Side-chain variants of a minibinder against polyphosphate glucokinase

The target is a bacterial polyphosphate glucokinase.

Target sequence: MKILTIDVGGTNIKAKIEGPEDRRKFPSGPDMTPGKMVEGVLEMTKDWEYDVISIGFPGIIKEEKVITEPKNLGEGWKDFDFGQAFGKPIKIINDAAMQALGSYSGKGVLLFLGFGTGLGSAIVVDGKVLPMELAHLSYRKGTFEDYLGYRGLEAMGQEKWQRHVHAVVERFQAAFLPDDIVLGGGKSKYITDVPLGCRLGNNKLAYEGGFRLWK

Starting binder sequence: MSEFDFKVLVPNGYYQNYLAAVAAGDTEAANIFLGLFKRAIPHFKRELARLKAEGYSDADIYDLLSSDELKQQYLDVLANIEKIEREDNQ

Predicted starting complex, target first:
């Protein structure tokens, strides 16, 4: 069984087939609809042979469905039937959850925090990913995302932002009791003093997460 | 949301997801969420014991929670801990 993993982003749509081939991508943007994404992936991967598809999506997923329209993409994503559109079996999860699953060591409880435009989060236990929506919970004068997402980094600067990363990690360690914490996402590169008990993520592990979703 | 609010929110969420998984017939998810809740029990009790050692009464601990919703979740966590411990003891 060959697995294709699709990473749906606001800047690019990326896809990787299981195996040695490099990932491929084409431009995304505010006009990217799910139909355009499907058409683009099928064309870009027409020389690849795959049986099933994993999709990492930058939004909330419930019961294998997108439940809210994303802010950085076109319209029509909510309740879109990817299985019918691709003509193949589909598993779809949140993009942070997909990277979390790929970052999992194989044992214990992993907490994943994705630092990007927003704040992504997930738990992995016994190889099963449990997406969480921590971003909008209250923290100080706002939400966790207000402080730990890109706008928080931009407003406070790297040093003060990183102090909040440490404070929030300590709080999450106490509440979630993880055995492993991975700090990923594009803005994790600004974490130059990695909190005790944490490790930095690797965005390429998102594709591994997509492959693991079927295994 | 305070640190203690979060220490109530998380285990309550695990138990609610456990109940939802049971209702859906998802045995694997149910076992995972129940396991996470059980893992949290001794840590939750240690936090309550720490607060009591600092002089907080049961009423003081209840009043630490920032909202009526979190206060109810706190009571639910306590009740569900008792339920699990009773079931484990027969």
């Amino acid at each position: 069984m060959k697995i294709l993993t699709i990473d749906v982003g606001g800047t690019n749509i990326k896809a990787k087939i299981e195996g040695p081939e490099d990932r491929r991508k084409f431009p995304s943007g505010p006009d990217m609809t799910p139909g355009k994404m499907v058409e683009g992936v099928l064309e870009m991967t027409k020389d690849w042979e795959y049986d099933v598809i994993s999709i990492g999506f930058p939004g909330i997923i419930k019961e294998e469905k997108v439940i809210t329209e994303p802010k950085n993409l076109g319209e029509g994503w909510k309740d879109f039937d990817f299985g019918q559109a691709f003509g193949k079996p589909i598993k779809i999860i949140n993009d942070a959850a997909m990277q979390a699953l790929g970052s999992y060591s194989g044992k214990g409880v992993l907490l994943f925090l994705g630092f990007g435009t927003g704040l992504g989060s997930a738990i992995v236990v016994d190889g099963k990913v449990l997406p969480m929506e921590l971003a909008h919970l209250s923290y100080r004068k706002g939400t966790f995302e207000d402080y730990l997402g890109y706008r928080g980094l931009e407003a406070m600067g790297q040093e003060k932002w990183q102090r909040h990363v440490h404070a929030v990690v300590e709080r999450f360690q106490a509440a979630f009791l993880p055995d492993d914490i991975v700090l990923g996402g594009g803005k994790s590169k600004y974490i130059t003093d990695v909190p005790l008990g944490c490790r930095l993520g690797n965005n390429k592990l998102a594709y591994e997460g997509g492959f693991r979703l079927w295994k | 949301m305070s640190e203690f609010d979060f220490k109530v929110l998380v285990p309550n969420g695990y138990y609610q997801n456990y109940l939802a998984a049971v209702a859906a017939g998802d045995t694997e998810a149910a076992n995972i969420f129940l396991g996470l809740f059980k893992r949290a029990i001794p840590h939750f009790k240690r936090e309550l014991a720490r607060l009591k050692a600092e002089g907080y009464s049961d009423a003081d601990i209840y009043d630490l929670l920032s909202s009526d919703e979190l206060k109810q979740q706190y009571l639910d966590v306590l009740a569900n801990i008792e339920k699990i411990e009773r079931e484990d003891n027969q």

All structures and changes in binding described here are computed predictions, and none has been measured in a laboratory.

The first round makes the mutation V10F in the binder's first helix, where valine rests against target A175 and F176. The change is predicted to destabilize the complex severely, and valine stays. The variant cannot be placed on the target with confidence, perhaps because a ring needs more room than this site offers.

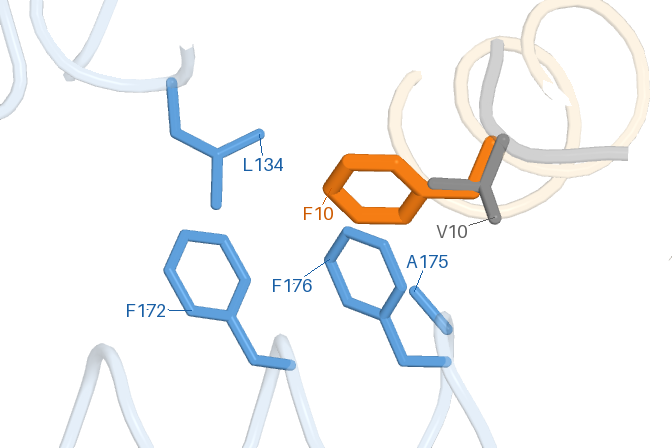
V10F beside target L134, F172, A175 and F176, with the old side chain in gray, the new one in orange and target residues in blue. Here and below, any dashes link polar atoms that lie close in one sampled model; the text counts only contacts that most of the models share.

Next comes F33Y, in the binder's second helix, where phenylalanine lies against target L130. The variant comes out far ahead in the prediction and becomes the best design so far. Tyrosine keeps the contact with L130, and binder I32 now reaches that leucine too. The hydroxyl may suit a partly exposed position while the ring maintains the packing, but the contacts do not fully explain so large a gain.

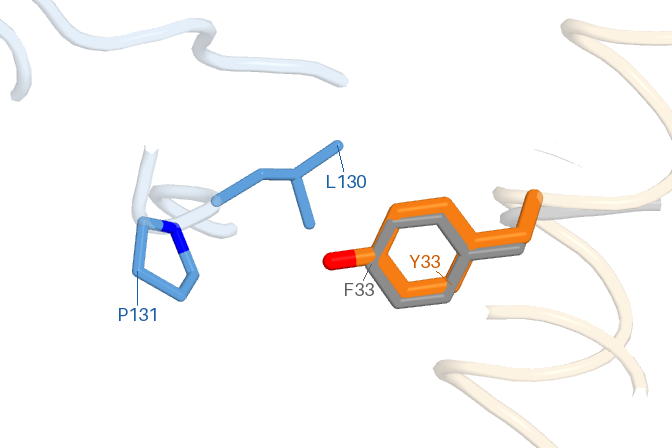
F33Y with target L130 and P131.

With Y33 in place, A40W enlarges a second-helix alanine that only grazes target L177. This is predicted to be very damaging, so it is discarded. Tryptophan does reach more of the target, touching A174, A175 and L177. Its bulk may disturb the fit of neighboring residues, and added contacts alone do not make a better design.

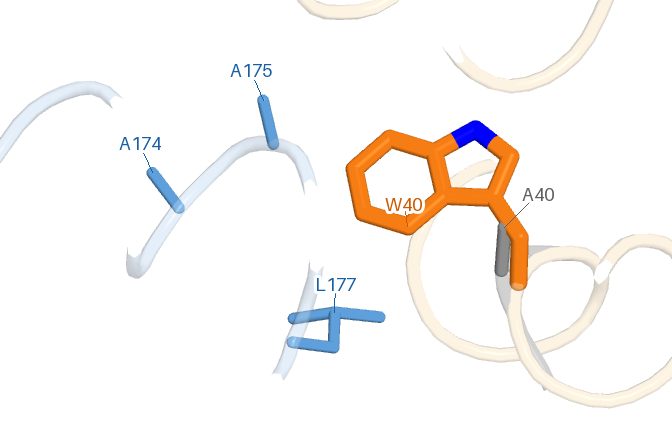
A40W with target A174, A175 and L177.

Y14F removes the hydroxyl from a first-helix tyrosine that sits against target I123. The prediction is essentially unchanged, and the best design so far keeps tyrosine. Phenylalanine touches both I123 and F176 of the target, and the even result suggests that the hydroxyl contributes little here.

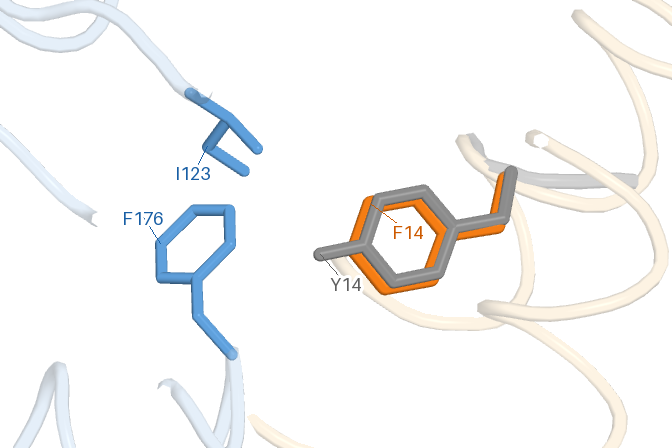
Y14F with target I123 and F176.

The next round tests R39W in the second helix. This arginine leans on target V109, donates a hydrogen bond to the backbone of L177 and forms a salt bridge with D179. Tryptophan falls far behind in the prediction and is dropped. No reliable binding arrangement emerges, probably because a rigid, neutral ring cannot reproduce arginine's combination of reach, charge and hydrogen bonding.

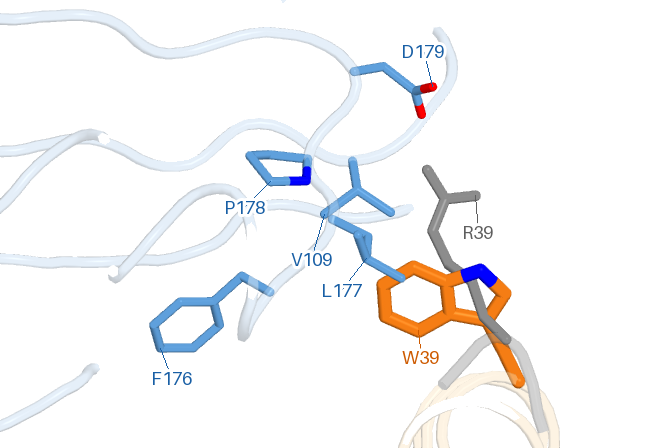
R39W with target V109, F176, L177, P178 and D179.

One helical turn along, H43W replaces a histidine that contacts target L177. Strong destabilization is predicted, and histidine remains. The position of the mutant binder is uncertain, so its contacts cannot be interpreted. A plausible reason is that the space beside L177 accepts a small ring but not the larger indole.

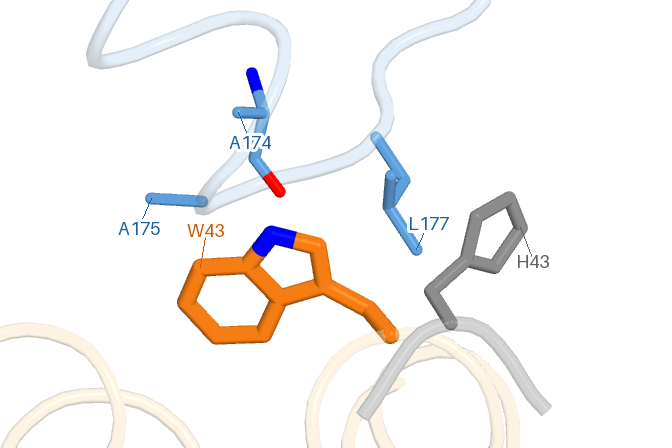
H43W with target A174, A175 and L177.

I32T alters a second-helix isoleucine that lies across target V125, K128 and L130. The mutation is predicted to be highly damaging and is not kept. Of those partners, threonine retains only L130. Although branched like isoleucine, it is shorter and polar, and it probably covers this largely hydrophobic strand surface poorly.

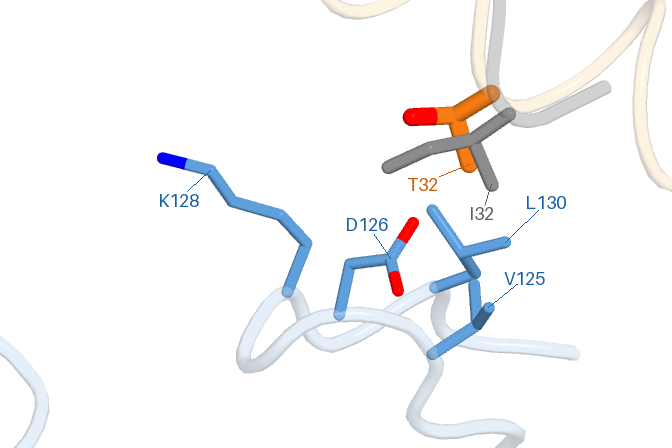
I32T with target V125, D126, K128 and L130.

In the same helix, A29L lengthens an alanine that has no consistent contact with the target. Leucine is predicted to stabilize the complex, and it joins Y33 in the best design so far. The new side chain just brushes target L130. It may extend the hydrophobic patch around that residue, though such light contact makes the explanation tentative.

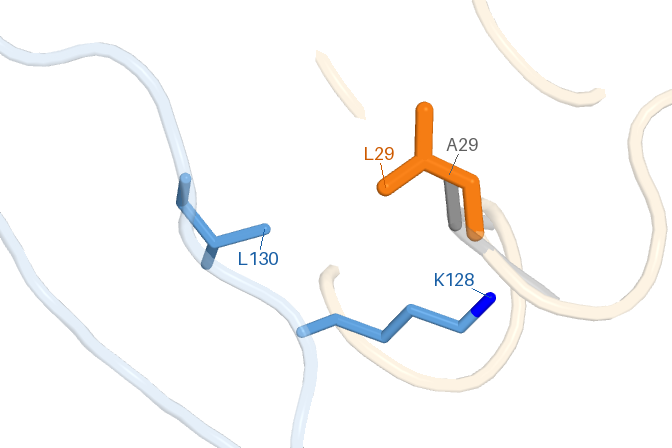
A29L with target K128 and L130.

M1H changes the loop at the binder's amino terminus, where the methionine backbone forms hydrogen bonds with target S138 and R171. The variant comes out behind in the prediction, so methionine stays. Histidine makes no lasting contact with the target, and although binder Y14 picks up a contact with target I123, this apparently does not compensate. The lost bonds belong to the backbone, which suggests that the side chain influences how the terminus lies.

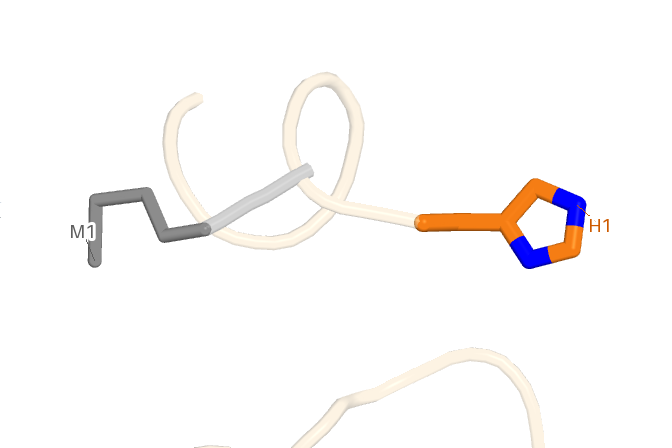
M1H, with the earlier binder overlaid on the new pose and no target residue near enough to be drawn.

L9Y replaces a first-helix leucine in glancing contact with target L137. It is predicted to be tolerated without benefit, and leucine is retained. Tyrosine sits more fully against L137, so extra packing at this spot seems to count for little.

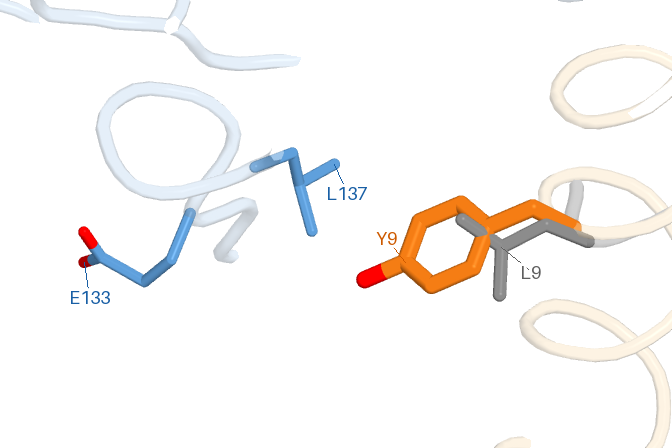
L9Y with target E133 and L137.

F6L, also in the first helix, shrinks a phenylalanine that touches target L137, R171, F172, A175 and F176. The mutation is predicted to be advantageous, and the best design so far now carries L6, L29 and Y33. Leucine keeps the contacts with R171 and F172, while binder E3 comes to rest on target A174. The smaller side chain may let the helix settle more comfortably, even though it has fewer partners itself.

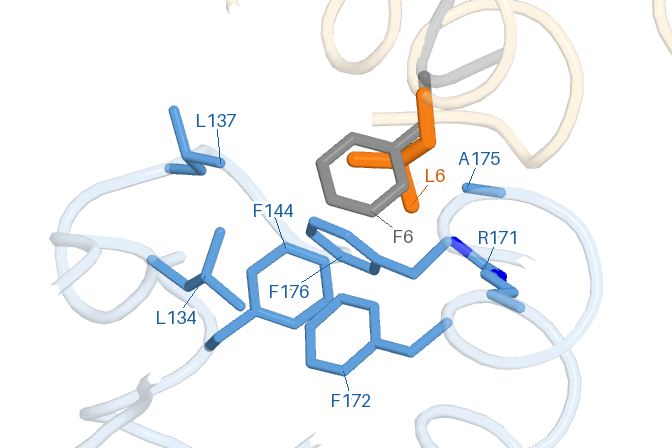
F6L with target L134, L137, F144, R171, F172, A175 and F176.

V10F is then tried in this new background, where valine still contacts target A175 and F176. It comes out far behind in the prediction and is again rejected. This time the ring has a defined position, against target M132, L134, L137 and F176, and the contact with A175 is lost. Having a smaller neighbor at binder position 6 apparently does not make the ring a good substitute for valine.

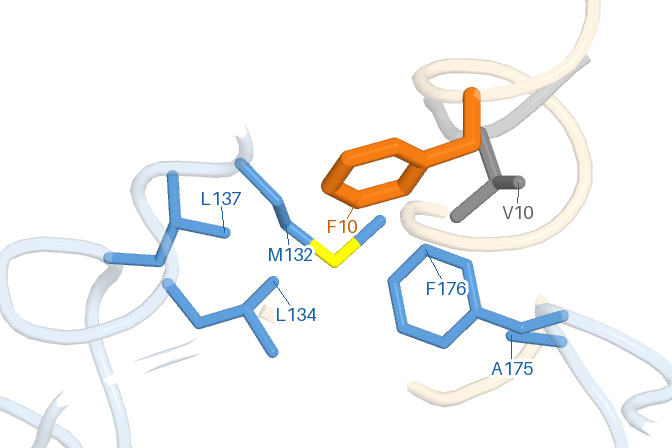
V10F with target M132, L134, L137, A175 and F176.

L36S changes a second-helix leucine nestled against target V109 and V125. The prediction shows a large destabilization, and leucine stays. The serine variant has no dependable placement on the target. A small polar side chain would presumably leave both valines uncovered and remove a hydrophobic anchor.

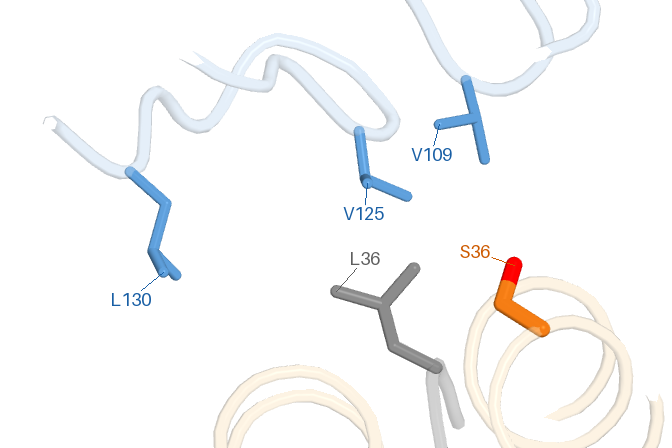
L36S with target V109, V125 and L130.

K7Q removes the charge from a first-helix lysine that lies against target A174. The two designs come out about level in the prediction, and lysine is kept. Glutamine forms a hydrogen bond with the backbone of A174, apparently trading one modest interaction for another of similar worth.

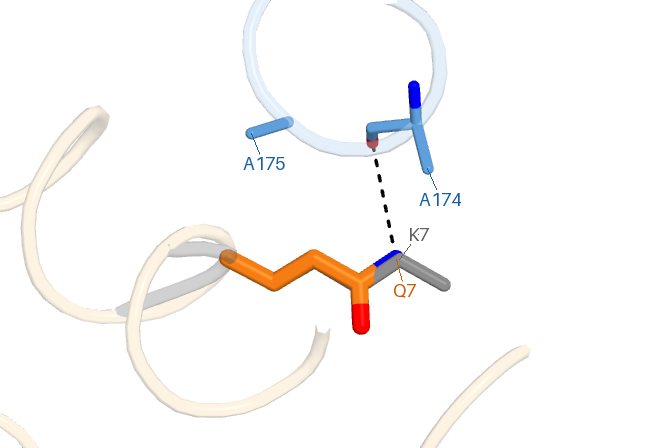
K7Q with target A174 and A175.

E3R reverses the charge of a first-helix glutamate that also touches target A174. The predicted effect is neutral, so the mutation is not carried forward. Arginine forms a salt bridge with target E170, and binder K7 gains a hydrogen bond to the backbone of target A174. Polar contacts must compete with water, which may explain why these bring no net advantage.

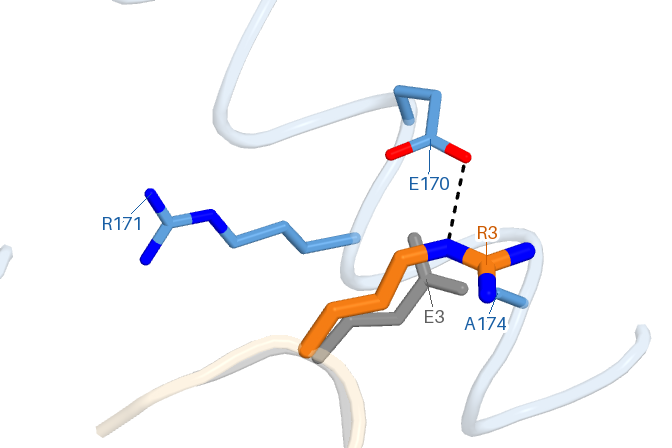
E3R with target E170, R171 and A174.

The best design overall combines F6L, A29L and F33Y. It comes out far ahead of the starting binder in the prediction, and its interface is modelled with confidence.

Final binder sequence: MSEFDLKVLVPNGYYQNYLAAVAAGDTELANIYLGLFKRAIPHFKRELARLKAEGYSDADIYDLLSSDELKQQYLDVLANIEKIEREDNQ

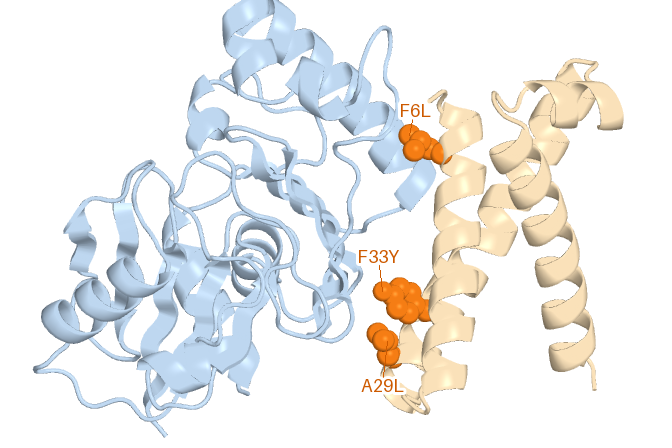
The final complex, with the target in pale blue, the binder in pale orange and the side chains introduced by F6L, A29L and F33Y as orange spheres.

Against this target, the predictions favor a second helix that covers the strand residues V109, V125 and L130 with hydrophobic side chains. Binder I32 and L36 supply that cover, and the smaller polar replacements tried there are very costly. Beside target L130, tyrosine is preferred to phenylalanine at binder position 33, and leucine to alanine at 29. At the target loop containing L177 and D179, the preferred partners are binder R39, with its salt bridge and hydrogen bond, and the compact A40 and H43. Tryptophan is to be avoided at all three.

In the first helix, the predictions favor moderate aliphatic side chains, L6 and V10, over phenylalanine against the target helix spanning R171 to F176. They also favor keeping binder M1, whose backbone bonds to target S138 and R171. Binder positions 3, 7, 9 and 14 accept the substitutions tried without gaining from them. Overall, the predictions reward side chains matched to their sites in size and polarity more than they reward additional contacts.